Client: The target is a PTS EIIA type-2 domain-containing protein from Spirochaetales.

Its sequence is: MINFETILKPSCAAVRVAAANKDEALEATVRLLASGGKVSDPAKLLEDIRAREKLSSTGIGEGVAVPHALCEAIPETVLAVLRLAEPVDFGAIDGSPVDLIFMMAGPRGETTLHLKLLSKLARLLHDEEFRKAARAAPDGDALARLLFERD

The starting minibinder is: MTLREIKDAEIEAARNAKTREEAYMILDGFLFFMLHQYRLARAKIRRIRAKGGKSANDKKEIKRLAEIAEEAAGYFFFLSGAIVIEIMKQFD

Co-folded model of the target and the binder:
């Protein structure tokens, strides 16, 4: 069973995070993801996240981005969820600045799981009520619970 | 190229991929391309409606964009289902 509760530690969810631009937002989100203890090389992860982002922006509109990578420094698929204090330009197709970031990283062998989780996230993030709730979450624990409720 | 032609080409490319990583990158790119097409069409509809959106030409363009959005959304929902499993199984 593919559940957000399996891949998201509540400590890897945060709100009101400061970042001045896209690069700082990615760095902050990598640090948040690494705080869960499953990222042996955060610099390598950031490099792989940037490489994927360079191919096409993961800013999917409505202020949401899903930066992600398959990375050898990651032993199992993990997720971080972050709301920025101020939105940043992410190059999203709809021109909207991004304040909600869902960063997913996993080992290179978990390609099918990664694709299924990305699709699940995309469907969830299409839901306006979910986005409103995420923007209203008072802290990281509340933000994480919103995802767990959608398992 | 139409969205259907792009979908057919990307799925065929993923089926013909030589490595698991190649198939993953094709399917990842396809997912985000369709999400971007969906959001772009939705944004264009909002812009037309904000300017009034009531002329015959406006209504025709809104209908065209809505059909694009519906088609794009249909494609990215399919990636969470059996088609991803089928394609990636070739590397098991």
């Amino acid at each position: 069973m593919i559940n957000f509760e399996t891949i998201l530690k509540p400590s890897c969810a945060a709100v009101r995070v400061a970042a001045a631009n896209k690069d700082e937002a990615l760095e902050a989100t990598v640090r948040l993801l690494a705080s869960g203890g499953k990222v042996s090389d955060p610099a390598k992860l950031l490099e792989d996240i940037r490489a994927r982002e360079k191919l096409s922006s993961t800013g999917i509109g409505e202020g949401v981005a899903v930066p992600h990578a398959l990375c050898e420094a990651i032993p199992e698929t993990v997720l971080a969820v972050l709301r920025l204090a101020e939105p940043v330009d992410f190059g999203a197709i709809d021109g909207s600045p991004v304040d909600l970031i869902f960063m997913m990283a996993g080992p290179r062998g978990e390609t099918t799981l990664h694709l299924k989780l990305l699709s699940k996230l995309a469907r969830l993030l299409h839901d306006e009520e979910f986005r409103k709730a995420a923007r209203a979450a008072p802290d990281g624990d509340a933000l994480a619970r919103l995802l767990f409720e959608r398992d | 190229m139409t969205l259907r032609e792009i979908k057919d080409a990307e799925i065929e490319a993923a089926r013909n991929a030589k490595t698991r990583e190649e198939a993953y990158m094709i399917l990842d790119g396809f997912l985000f391309f369709m999400l971007h097409q969906y959001r772009l069409a939705r944004a264009k509809i909002r812009r037309i409606r904000a300017k009034g959106g009531k002329s015959a030409n406006d209504k025709k363009e809104i209908k065209r964009l809505a059909e694009i959005a519906e088609e794009a959304a249909g494609y990215f929902f399919f990636l969470s289902g059996a088609i991803v499993i089928e394609i990636m199984k070739q590397f098991d």

Consultant: All the structures and changes in binding here are computed predictions, not measurements.

Client: If Y24M were the only difference from the starting binder, would binding remain the same?

Consultant: No, it is predicted to fall sharply. Y24, in the binder's second helix, rests against the target's L70, T111, H114 and L115. With methionine, no reliable bound arrangement emerges. The broad aromatic ring probably anchors this patch in a way a thin, flexible chain cannot.

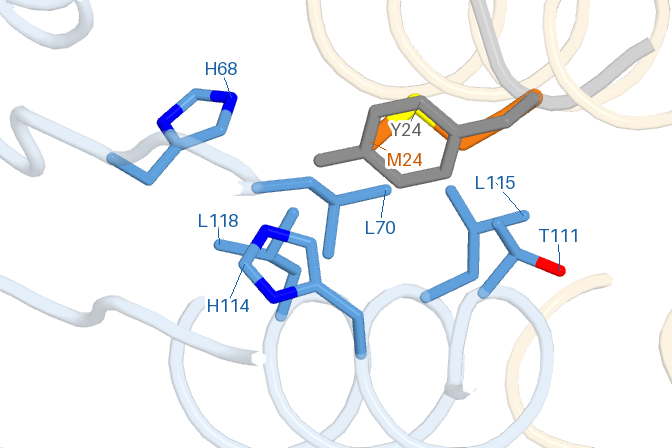
Y24M near target L70, T111, H114 and L115, with the old side chain gray, the new one orange and target residues blue. Only one of the repeated predictions is pictured each time, with dashes for its possible hydrogen bonds; the text follows the consensus of the predictions, so the two can differ.

Client: Does the F76W variant show enhanced affinity over the start?

Consultant: No, predicted affinity is comparable. F76, in the binder's third helix, only grazes target S119. Tryptophan reaches target H126, but binder Y38 loses its hydrogen bond to that histidine, so gains and losses may cancel. The start remains the current lead.

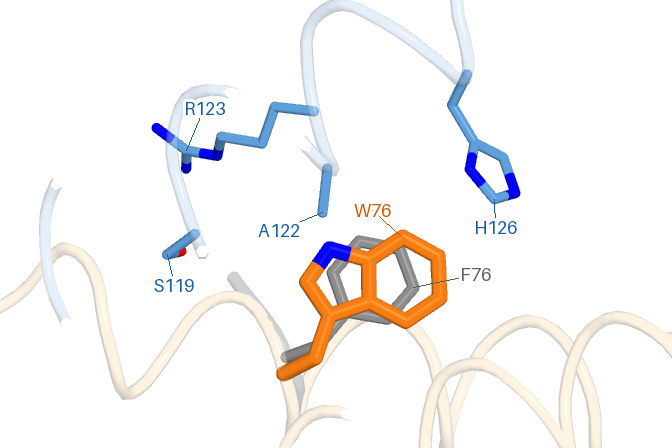
F76W with target S119, A122, R123 and H126.

Client: What does Y38S do to affinity?

Consultant: It raises predicted affinity, and this variant becomes the current lead. The tyrosine, in the second helix, lies against target H126 and hydrogen-bonds to it, whereas serine hardly reaches it. Binder F76 now meets H126, and binder V84 meets target T112 and K116. Removing the ring may let the binder settle better, even at the cost of a hydrogen bond.

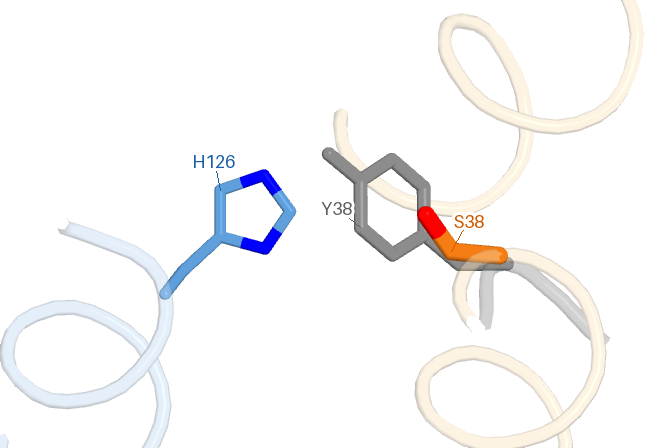
Y38S beside target H126.

Client: Does S80E weaken or strengthen binding?

Consultant: Neither; modelled binding is steady, so serine stays. This third-helix position keeps its backbone hydrogen bond to target S119, while glutamate adds a salt bridge to target R123 and a hydrogen bond to the backbone of target K120. The cost of pulling charged groups out of water may offset those gains.

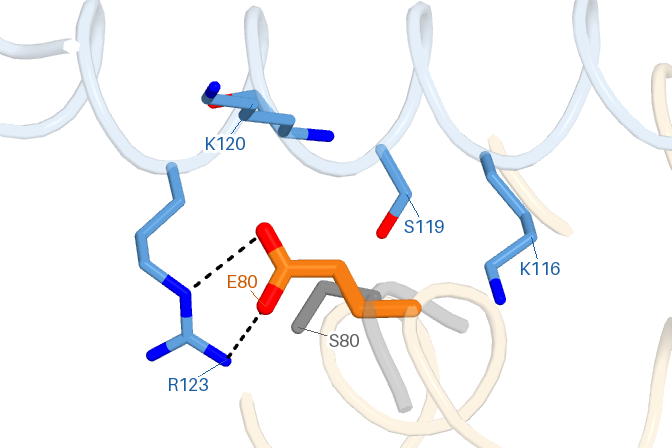
S80E with target K116, S119, K120 and R123.

Client: With H36Q as the only replacement in the current lead, would binding stay the same?

Consultant: Yes, it is expected to. H36, in the second helix, touches target I93 and hydrogen-bonds to the backbone of target S57. Glutamine does both and also reaches G59 and I60 in the same loop as S57. Either polar side chain seems able to serve that backbone, and histidine is kept.

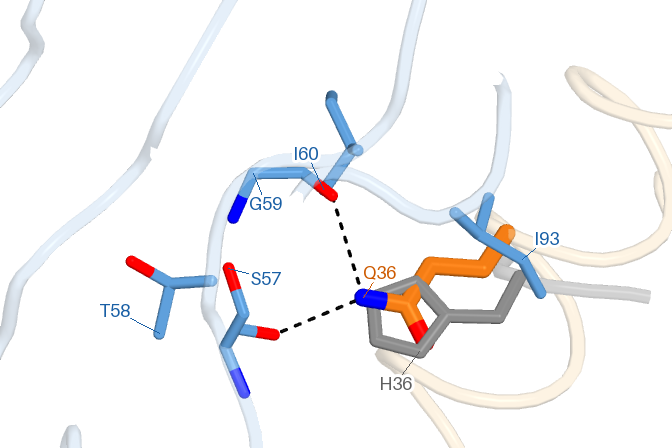
H36Q with target S57, G59, I60 and I93.

Client: Does the L27P variant bind more tightly than the current lead?

Consultant: No, predicted affinity is greatly diminished. Binder L27 sits against target L115, and the proline variant cannot be placed on the target with confidence. Proline lacks the backbone hydrogen that helical bonding needs, so it likely distorts the second helix as well as removing a hydrophobic contact.

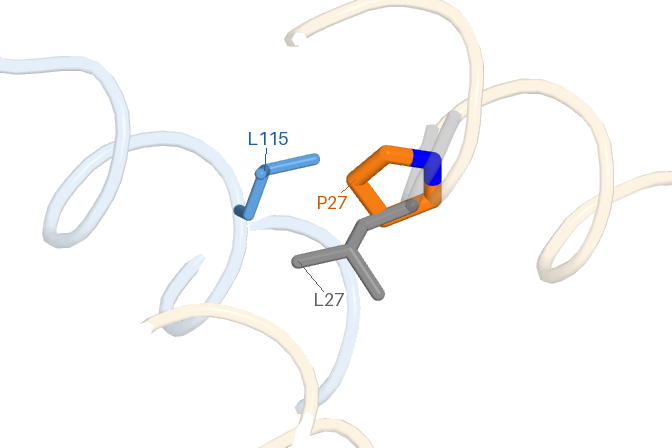
L27P beside target L115.

Client: How does R46Y affect affinity?

Consultant: Predicted affinity holds steady, and arginine stays. R46, in the second helix, forms a salt bridge with target E62, while tyrosine finds no lasting partner. That charge pair apparently contributes little here.

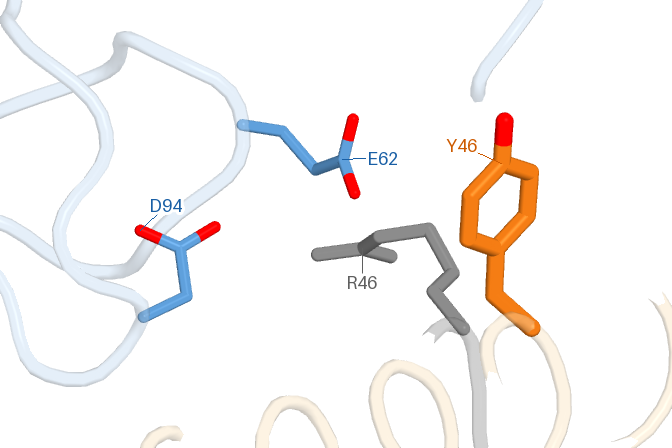
R46Y with target E62 and D94.

Client: Does F76A weaken or strengthen binding?

Consultant: It strengthens predicted binding greatly, and joins Y38S in the current lead. Alanine gives up the ring's contact with target H126 but keeps the backbone hydrogen bond to target S119. Binder F77 gains its own backbone bond to S119, and binder R39 meets target I93 and D94. Since tryptophan is no better than phenylalanine in the earlier comparison, a bulky ring here probably hinders the third helix from seating.

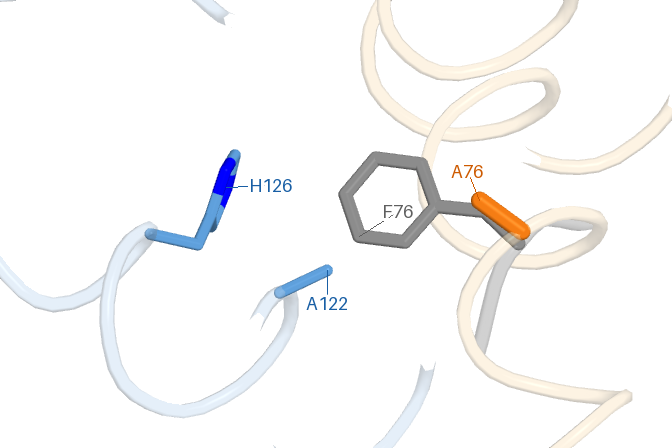
F76A with target A122 and H126.

Client: If L27F were the only difference from this new lead, would binding be unchanged?

Consultant: No, it is predicted to decrease. Phenylalanine touches target L115 just as leucine does, but binder V84 loses contact with target K116. The ring may be too large for the space, nudging the binder's fourth helix away.

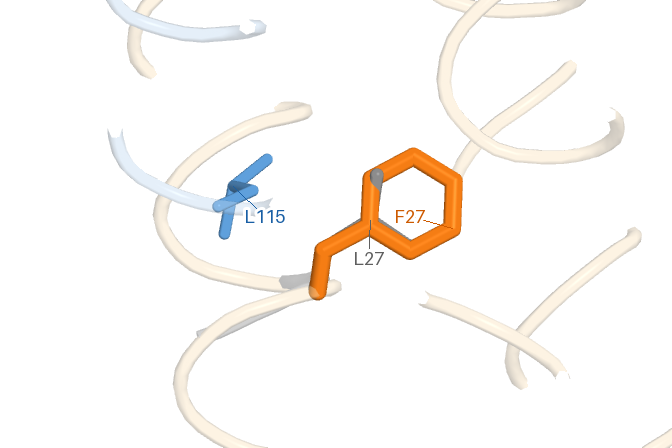
L27F beside target L115.

Client: Does the L79K variant show enhanced affinity?

Consultant: No, computed affinity is diminished. L79, in the third helix, only brushes target L115, K116 and S119, and lysine makes no stable contact. Binder S80 also loses its hold on S119, and binder V84 leaves target T112. Leucine may support the local packing in a way a charged side chain cannot.

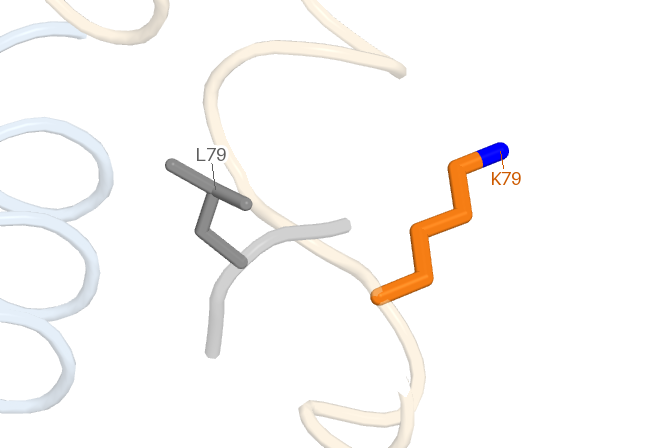
L79K, with the old binder overlaid on the new pose and no target residue near enough to draw.

Client: What does M25I do to affinity?

Consultant: Nothing meaningful, by prediction, so methionine stays. M25, in the second helix, just skims target L55, and isoleucine has no consistent contact. The position appears peripheral.

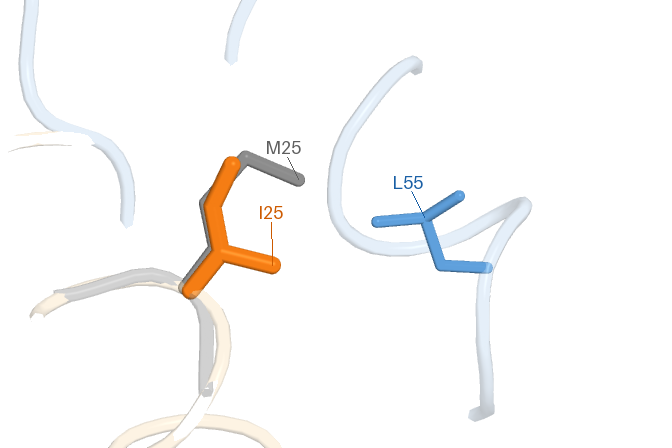
M25I beside target L55.

Client: Is binding weaker or stronger with D28E?

Consultant: Neither; it is predicted to be steady, and aspartate stays. Both acids, at this second-helix position, form a salt bridge with target R52 and a hydrogen bond to target H68. The site seems to tolerate the extra length because those links survive.

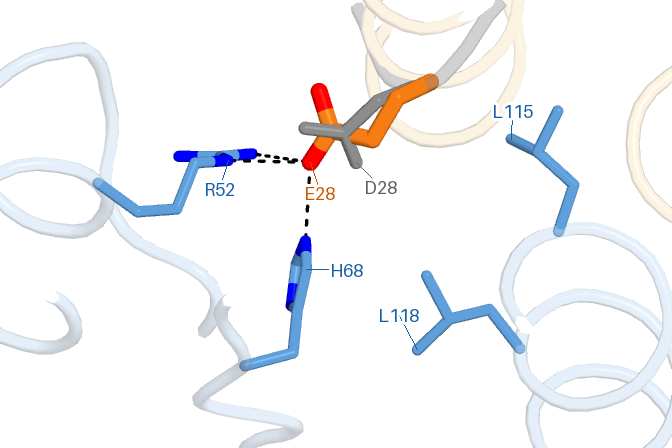
D28E with target R52 and H68.

Client: Would binding remain the same with S80T alone added to the current lead?

Consultant: Yes, in the prediction, so it is not carried forward. Serine lies against target S119 and bonds to it through the backbone, whereas threonine has no persistent contact. Elsewhere, binder F32 picks up target V66 and binder M88 picks up target T111, which may compensate.

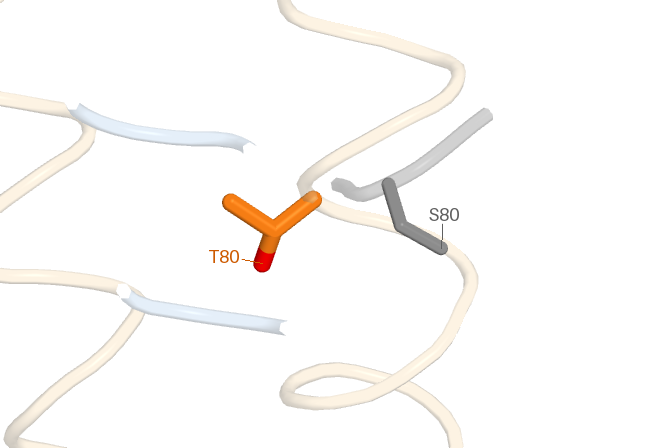
S80T, with the old binder superimposed on the new pose and no target residue within drawing range.

Client: Does the R39A variant have higher affinity than the current lead?

Consultant: Yes, predicted affinity is enhanced, and R39A is carried forward with Y38S/F76A. R39, in the second helix, spreads across target G61, E62, I93 and D94, forming a salt bridge with E62. Alanine scarcely touches those loops. Binder R42 now pairs with E62 and meets target H126, while binder H36 gains a hydrogen bond to the backbone of target G59. The long arginine may have been obstructing its neighbours.

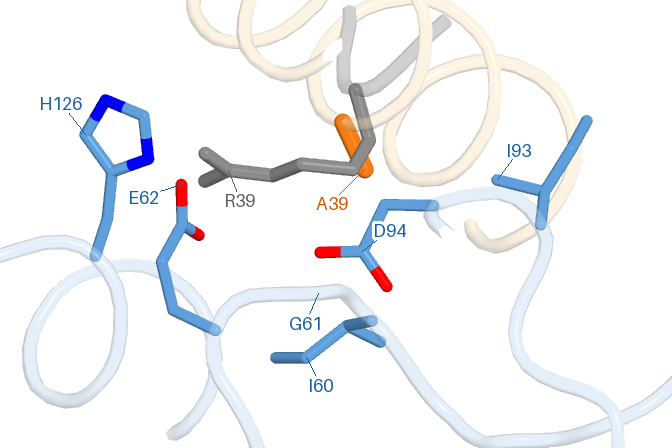
R39A with target I60, G61, E62, I93, D94 and H126.

Client: What does D28N do to this lead's affinity?

Consultant: Modelled affinity holds steady, so aspartate is retained. Asparagine loses the salt bridge but hydrogen-bonds to both target R52 and H68. Together with D28E, this suggests that polar pairing matters more here than charge.

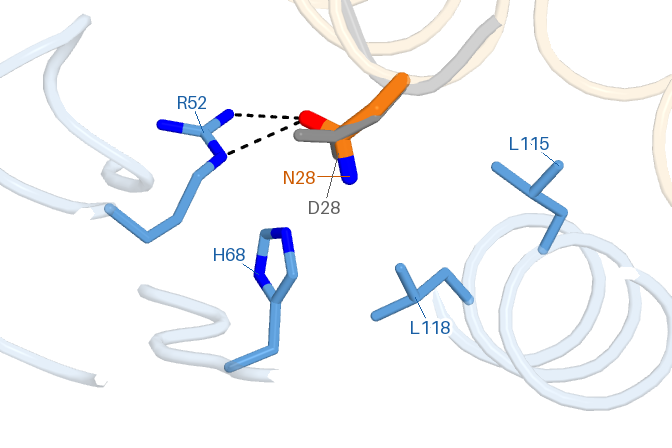
D28N with target R52 and H68.

Client: With F76A and R39A now in place, does S80E weaken or strengthen binding?

Consultant: Neither; predicted binding is again steady, and serine stays. Both residues make backbone hydrogen bonds to target K116 and S119 and touch target K120. Glutamate adds the salt bridge to target R123, still without evident benefit.

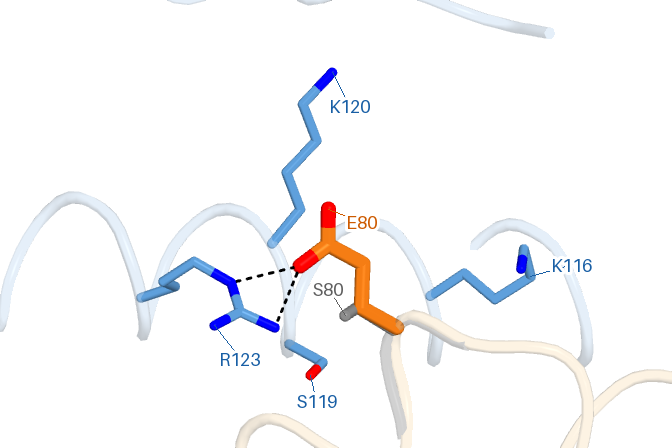
S80E among target K116, S119, K120 and R123.

Client: If S80Q were the only difference from the current lead, would binding remain the same?

Consultant: Yes, it is expected to, and the lead is unchanged. Glutamine preserves serine's backbone bonds to target K116 and S119 and its contacts with target S119 and K120. The side chain's identity seems to matter little among those tried here.

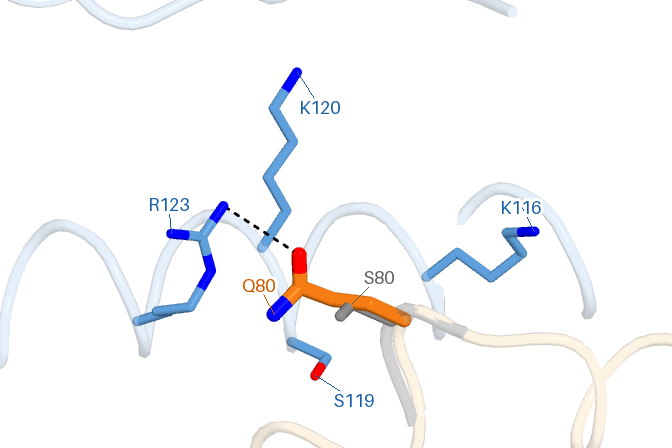
S80Q with target K116, S119, K120 and R123.

Client: Which variant is best overall?

Consultant: Y38S/R39A/F76A, which is predicted to bind far better than the start and has a confidently modelled interface.

Its sequence is: MTLREIKDAEIEAARNAKTREEAYMILDGFLFFMLHQSALARAKIRRIRAKGGKSANDKKEIKRLAEIAEEAAGYAFFLSGAIVIEIMKQFD

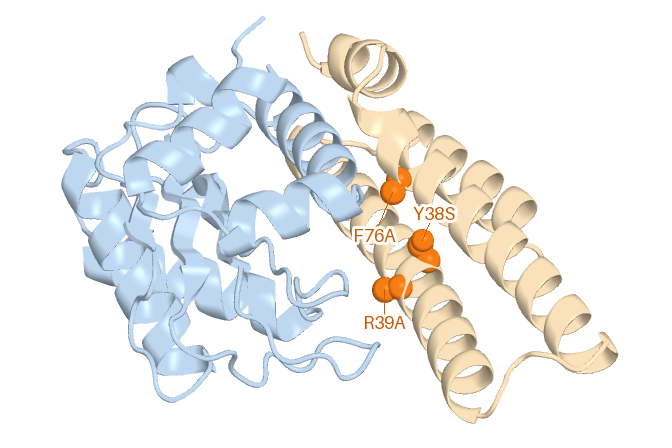
The whole complex, with the target pale blue, the binder pale orange and the Y38S/R39A/F76A side chains as orange spheres.

Client: What does this target want from a binder?

Consultant: The predictions favor a hydrophobic face on an intact second helix, with aromatic Y24 against target L70, T111, H114 and L115, and leucine at 27 against that same L115. Binder L31, F32, L35, F77 and V84 extend the modelled packing, though no variant tests them. Polar side chains suit binder position 28, facing target R52 and H68, and position 36, facing the target backbone at S57 and G59.

They also favor small residues at binder positions 38, 39 and 76, apparently so the helices can settle near target S119, H126 and the loop around G61. Leucine is preferred to lysine at 79, despite little direct contact.

The things to avoid are methionine at 24, proline or phenylalanine at 27, and bulk at 38, 39 or 76. Adding a salt bridge at 80 or removing one at 28 or 46 leaves predicted binding about the same, so fit appears to count for more than extra charge pairs.